Interviewer: The target is a KEOPS complex subunit from an unclassified Candidatus Bathyarchaeota, possibly just one domain of it: MSLLHEAELRIRFEDRLKAEAILKALEPDNKTAPEGLTVEGYVSDSTLVVRVRTSLGVGTLLNTLDDLIICLSTADRCISDAVQSRSDSS

The starting binder is a 126-residue nanobody: QVQLVESGGGLVQAGGSLRLSCAASGRTSNLYYMGWFRQAQGKEREFVATIGLDDGEPYYTNSVKGRFTISRDDATNTVYLQMNSLKPEDTAIYYCAASPFEVAGLAPPQSLYAYWGQGTQVTVSS

This is the structural model for those sequences.
Amino acid sequence: MSLLHEAELRIRFEDRLKAEAILKALEPDNKTAPEGLTVEGYVSDSTLVVRVRTSLGVGTLLNTLDDLIICLSTADRCISDAVQSRSDSS
Amino acid sequence: QVQLVESGGGLVQAGGSLRLSCAASGRTSNLYYMGWFRQAQGKEREFVATIGLDDGEPYYTNSVKGRFTISRDDATNTVYLQMNSLKPEDTAIYYCAASPFEVAGLAPPQSLYAYWGQGTQVTVSS
């Protein structure tokens, strides 16, 4: 019997628009997940919540979290810069 | 986005004490954890202690329980590691680390910590 591992990753943003932009940036990565691994995200207020579930072992869970943390940090920087530039350029 | 600056490292005799400080600046309101890792020469970086910034709950690796105390100053975005009863095996570079992520369902991994300081050397002589 395969043991199901799951974890929930949360990150707070300053507004919902940014959280949703980052969620959208994650969607291509979710489509390439192997069998036995699911990555599902949603936005609640200004918090992005990403749930990872896997039967492939705790190592896979941890590696997936590592990858998400890198992706989220990168996207957070890029989206923040873009949103701020549009606000300033009016 | 977040800068971490450590201080307080140095040379001390076994049985002595040191207090490390880590000041955070930048986008600090998003942080869930601040803590300490260490790396001895020729070894992998290992967890030492962390504190939850929402609840103030400290967590320690077993080898430092009862000797090290992590605390924070709410007003200054600074965490401290009070290290008592130091042993030669505590010799390492100590790194401050901070996480903008919260994890539920498993123990927080080292990769959760997105921001890292430059490190401060702690040397405990026998």

Where do they meet?

Designer: Where a target strand, Ala7 to Arg12, lies beside a helical face bearing Leu62, Leu65, Ile69 and Leu72. In the binder's CDR3, numbered sequentially along the chain, Phe101, Leu106 and Leu112 cover this hydrophobic surface, while Glu102 and Ala104 pair with the strand's backbone. CDR1 and CDR2 gather around target Arg12, and target Asp66 and Asp76 offer polar contacts.

All structures and binding outcomes here come from computation, not experiment. Each design is compared with the reference, the best one so far.

Interviewer: What does E102W+S111E do in CDR3?

Designer: Predicted affinity is lower, with no reliable pose. In the reference, Glu102 makes a backbone hydrogen bond with target Arg10, and Ser111 hydrogen-bonds to target Asp66. Glutamate at 111 may repel that aspartate, though the bulky tryptophan could also be responsible.

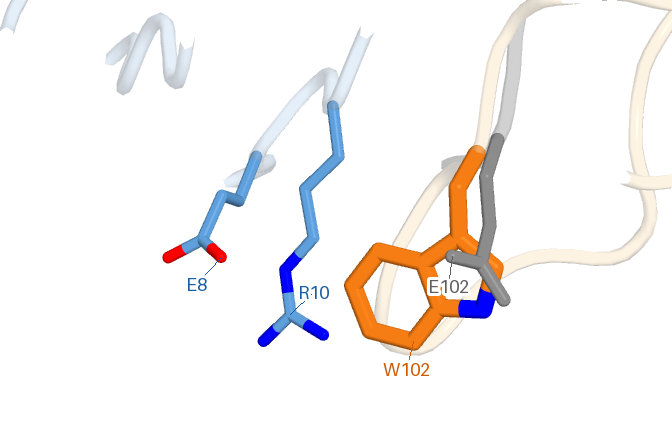
E102W beside target Glu8 and Arg10, with the old side chain gray, the new one orange and target residues blue. Only one of the repeated predictions is pictured each time, with dashes for its possible hydrogen bonds; only those that persist from model to model count as bonds in the text.

Interviewer: And L31S+S111D?

Designer: It also has lower predicted affinity, and its placement is uncertain. Leu31, in CDR1, only grazes target Arg12 in the reference. Replacing Ser111 again puts an acid where a hydroxyl meets target Asp66, a plausible source of repulsion.

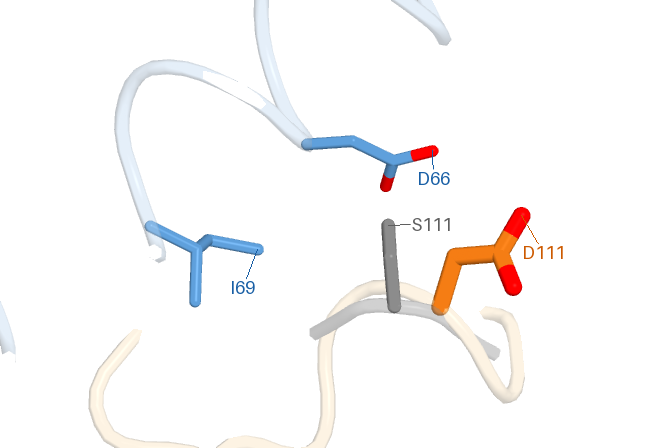
S111D with target Asp66 and Ile69.

Interviewer: What about Y32F+F101I?

Designer: Predicted affinity comes out lower. Without its hydroxyl, CDR1 residue 32 loses the hydrogen bond to target Arg12, though it packs along Arg10 to Arg12. Phe101 spans target Leu9, Ile11, Ile69 and Leu72, whereas the smaller isoleucine reaches only Ile69. Binder Glu102 gains packing against Arg10, but Leu106 leaves target Leu61 and Leu62. The hydrophobic surface seems less well covered.

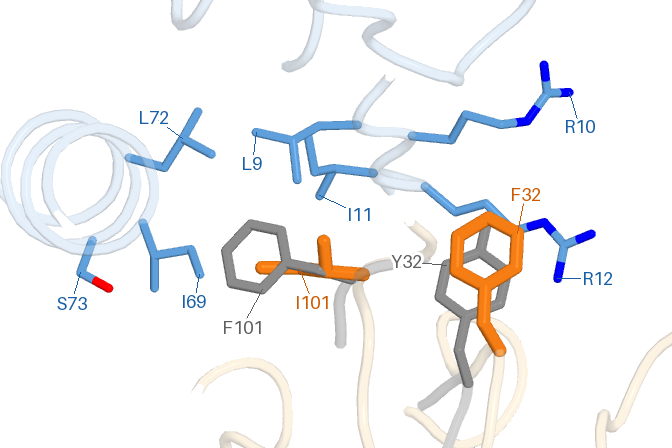
F101I and Y32F among target Leu9, Arg10, Ile11, Arg12, Ile69, Leu72 and Ser73.

Interviewer: Suppose the pair is F101I+A104P.

Designer: That gives lower predicted affinity and no dependable pose. Besides losing the ring at 101, the binder changes Ala104, whose backbone bonds to target Glu8. Proline has no amide hydrogen and restricts the backbone, so it may disrupt that pairing.

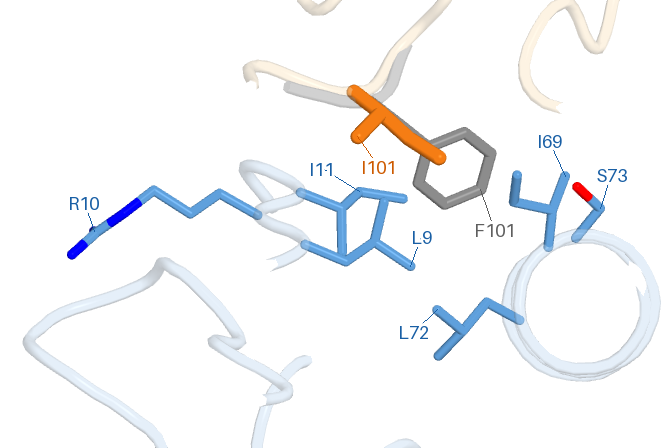
F101I, laid onto the earlier design's pose, with target Leu9, Arg10, Ile11, Ile69, Leu72 and Ser73.

Interviewer: How does Y32L+A104P fare?

Designer: Its predicted affinity is far lower, and the model cannot place it with confidence. Leucine lacks the ring and hydroxyl that Tyr32 offers target Arg12, while proline may again disturb the bond to target Glu8. Their shares can't be separated.

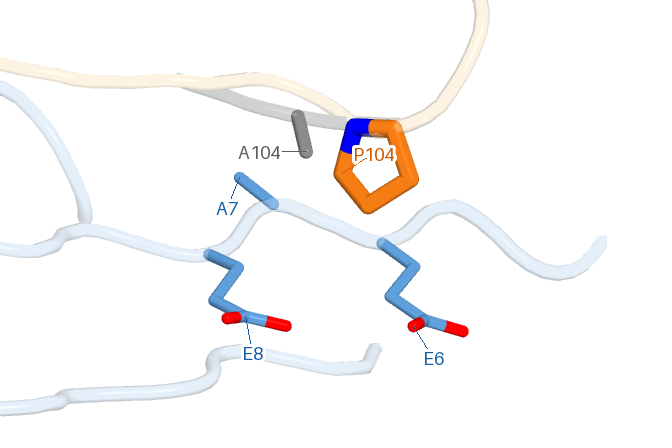
A104P near target Glu6, Ala7 and Glu8.

Interviewer: What happens with A104S+P109K?

Designer: Predicted affinity is higher, so this becomes the reference. Pro109, in CDR3, has no consistent target contact, but lysine there forms a salt bridge with target Asp66. Ser104 merely brushes target Glu8, losing the backbone bond. Binder Tyr32 and Val103 gain packing against target Ile11 and Leu9 respectively, while Leu106 leaves Ala7 and Leu61. The new charge pair is an appealing explanation, but neither substitution appears alone.

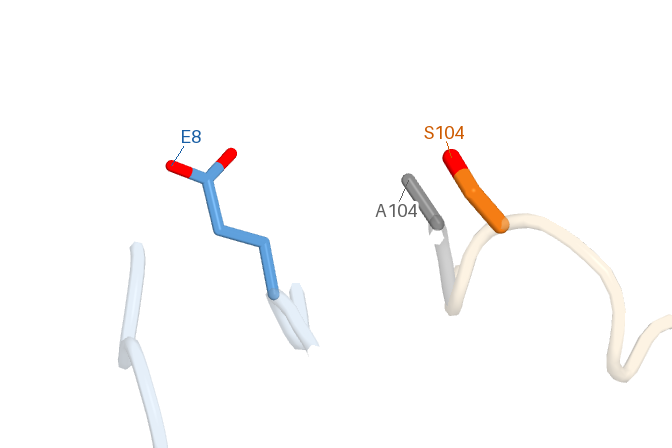
A104S beside target Glu8.

Interviewer: From there, what does S29D+S111E do?

Designer: It leaves predicted affinity much lower. CDR1 residue 29 hardly meets target Arg12 as either serine or aspartate. Glu111, however, replaces a hydrogen bond to target Asp66 with a nearby negative charge, which supports the suspected repulsion.

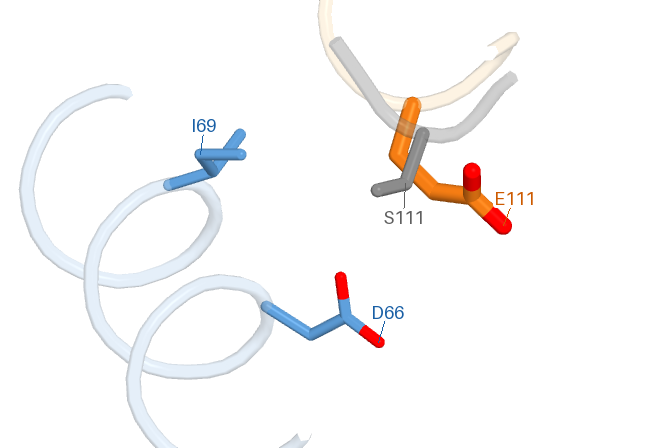
S111E with target Asp66 and Ile69.

Interviewer: And D54I+S111N?

Designer: Far lower predicted affinity again. Isoleucine removes the salt bridge from Asp54, in CDR2, to target Arg12 and finds no lasting contact. Asn111 only skims target Asp66 and Ile69, so even this neutral replacement loses the hydrogen bond. Binder Leu31 also loses a backbone hydrogen bond to Arg12, and Tyr32 its packing against Arg10.

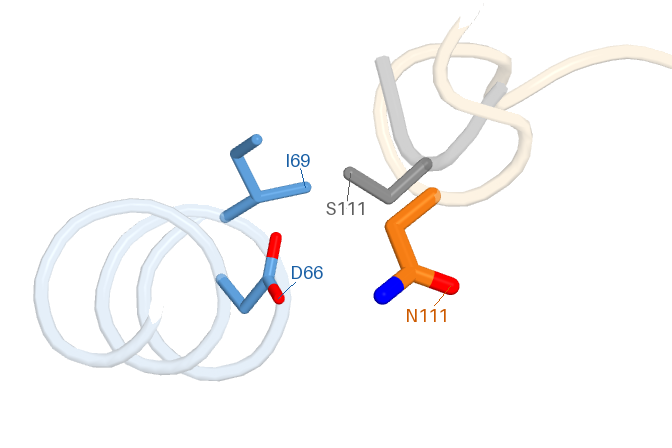
S111N with target Asp66 and Ile69.

Interviewer: What comes of N30I+A114Q?

Designer: The pair gives higher predicted affinity and is carried forward as the reference. In CDR1, Asn30 packs against target Arg12, and isoleucine extends that contact to Phe13, a suitable nonpolar partner. In CDR3, Ala114 has no regular contact, whereas the longer glutamine hydrogen-bonds to target Ser73. Either or both could explain the gain.

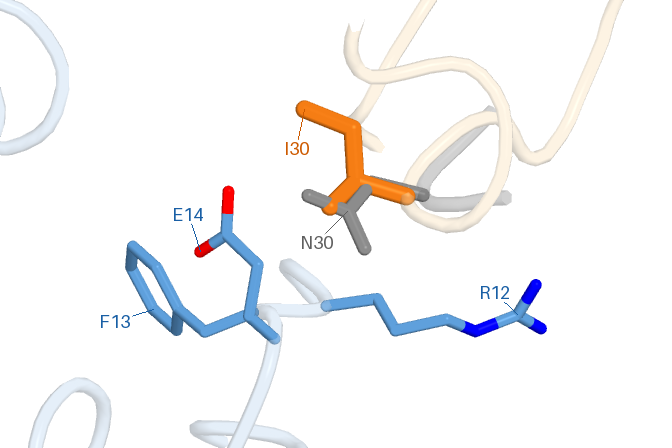
N30I beside target Arg12, Phe13 and Glu14.

Interviewer: How about R27A+S29T in CDR1?

Designer: Predicted affinity is lower. Arg27 now bridges target Glu14 and Asp76, despite lying near the positive Lys18, and alanine gives up both salt bridges. Thr29 loses serine's faint touch on target Arg12, and binder Tyr32 comes off Ile11. The missing bridges seem the likeliest cost.

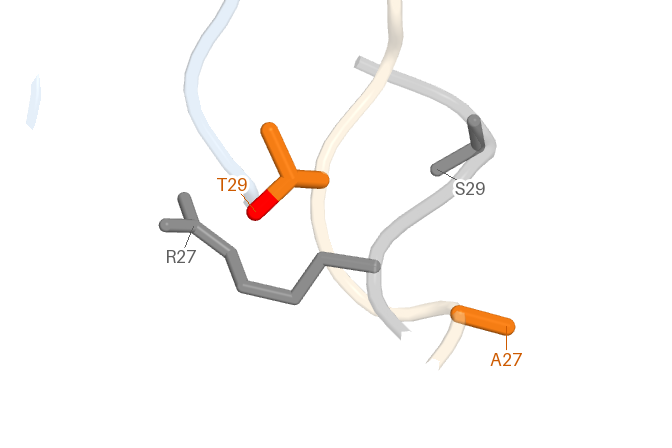
R27A and S29T, with the old binder laid onto the new pose and no target residue close enough to be drawn.

Interviewer: What does D54H+V103I give?

Designer: A design with lower predicted affinity. Ile103 keeps valine's contact with target Leu9 and adds Leu65, but His54 scarcely reaches target Arg12. The extra packing apparently fails to make up for Asp54's salt bridge.

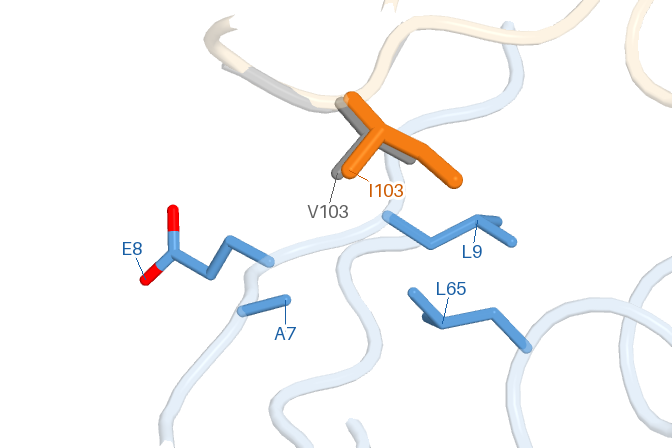
V103I among target Ala7, Glu8, Leu9 and Leu65.

Interviewer: And P100T+E102Y in CDR3?

Designer: Here predicted affinity is much lower, although the local contacts look attractive. Pro100 lightly touches target Arg10 to Arg12, while threonine makes a backbone hydrogen bond with Arg12. Tyr102 keeps the backbone bond to Arg10 and packs against it. Elsewhere, binder Arg27 loses target Asp76 and Gln114 loses Ser73. Proline may hold the loop in a shape that serves those helix contacts.

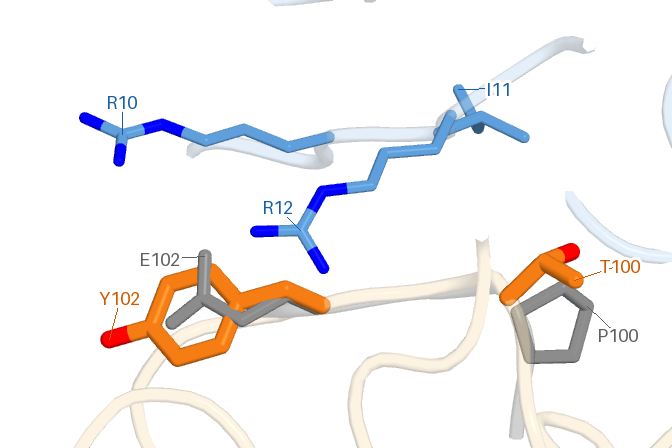
E102Y and P100T along target Arg10, Ile11 and Arg12.

Interviewer: What about P100S+F101I?

Designer: Predicted affinity is far lower there too. Ser100 gains the same backbone bond to target Arg12, and binder Gln114 again loses Ser73. Ile101 touches target Leu9, Ile11 and Ile69 but misses Leu72. Both changes may loosen the fit against the helix.

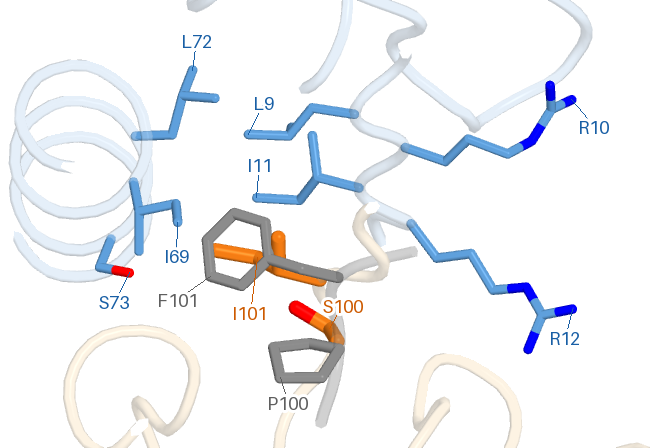
F101I and P100S with target Leu9, Arg10, Ile11, Arg12, Ile69, Leu72 and Ser73.

Interviewer: How does R27K+L112F compare?

Designer: It ends up with much lower predicted affinity. Lys27 packs against target Glu14 and keeps that salt bridge, but loses Asp76, perhaps because arginine's broader charged group spans two acids more easily. Phe112 contacts target Ile69 just as leucine does, and binder Ser104 gains hydrogen bonds to the backbone of Glu8. These contacts don't fully explain so large a drop.

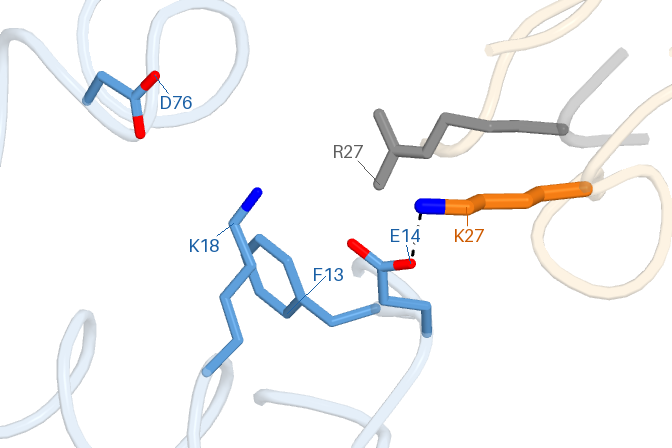
R27K near target Phe13, Glu14, Lys18 and Asp76.

Interviewer: And P100D+E102Y?

Designer: Lower predicted affinity results. Asp100 packs against target Ile11, more than proline does, but brings a negative charge near Asp76. Tyr102 again keeps its backbone bond and packs against target Arg10. Repulsion may contribute, as may losing proline's rigidity or glutamate's charge.

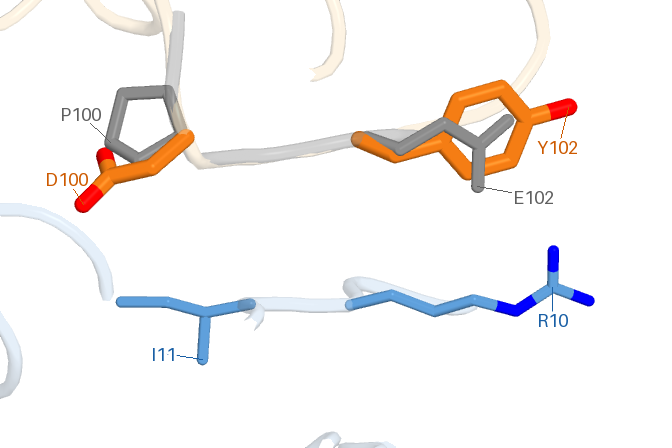
E102Y and P100D beside target Arg10 and Ile11.

Interviewer: What happens with R27Y+F101I?

Designer: Predicted affinity is far lower. Tyr27 rests against target Glu14 but cannot form arginine's salt bridges. Ile101 again falls short of target Leu72, and binder Tyr32 loses its packing against Ile11. Charge pairing and hydrophobic coverage both appear to suffer.

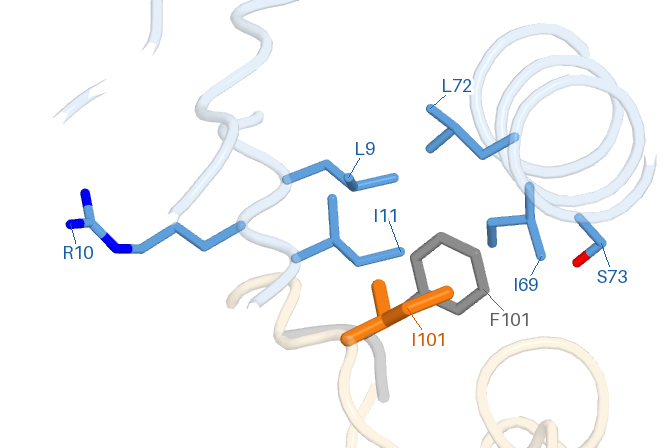
F101I with target Leu9, Arg10, Ile11, Ile69, Leu72 and Ser73.

Interviewer: Which design is best overall?

Designer: The one carrying N30I+A104S+P109K+A114Q, with a confidently modelled interface and far higher predicted affinity than the start: QVQLVESGGGLVQAGGSLRLSCAASGRTSILYYMGWFRQAQGKEREFVATIGLDDGEPYYTNSVKGRFTISRDDATNTVYLQMNSLKPEDTAIYYCAASPFEVSGLAPKQSLYQYWGQGTQVTVSS

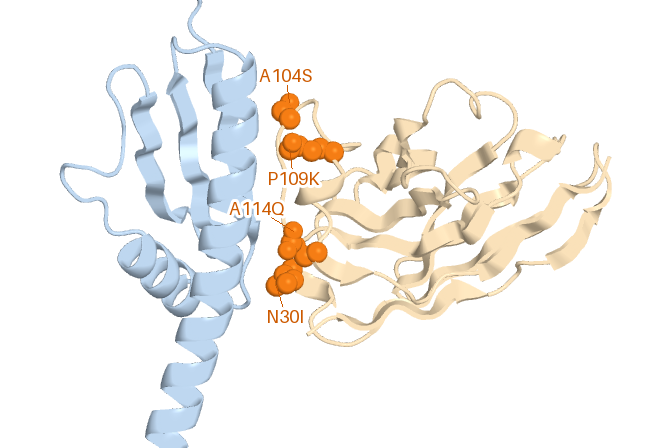
The whole final complex, with the target pale blue, the binder pale orange and side chains that differ from the start as orange spheres.

Interviewer: So what does this target want from a binder?

Designer: The predictions favor a hydrophobic center ringed by matched polar contacts, although paired substitutions make each position's role an inference. At the center, they favor the large ring of Phe101 across target Leu9, Ile11, Ile69 and Leu72, flanked by Val103 and Leu112. Along the target strand, they favor Glu102's backbone pairing with Arg10, with Pro100 kept nearby, and Ile30, Leu31, Tyr32 and the acidic Asp54 surrounding Arg12.

At the rim, they favor Arg27 for target Glu14 and Asp76, the positive Lys109 and small hydroxyl of Ser111 for Asp66, and Gln114 for Ser73.

They disfavor acids at binder positions 100 and 111, isoleucine at 101, aromatics at 102, proline at 104, and replacing Arg27 or Asp54. An added contact tends not to pay when it comes at the cost of a salt bridge or of the fit against the helix.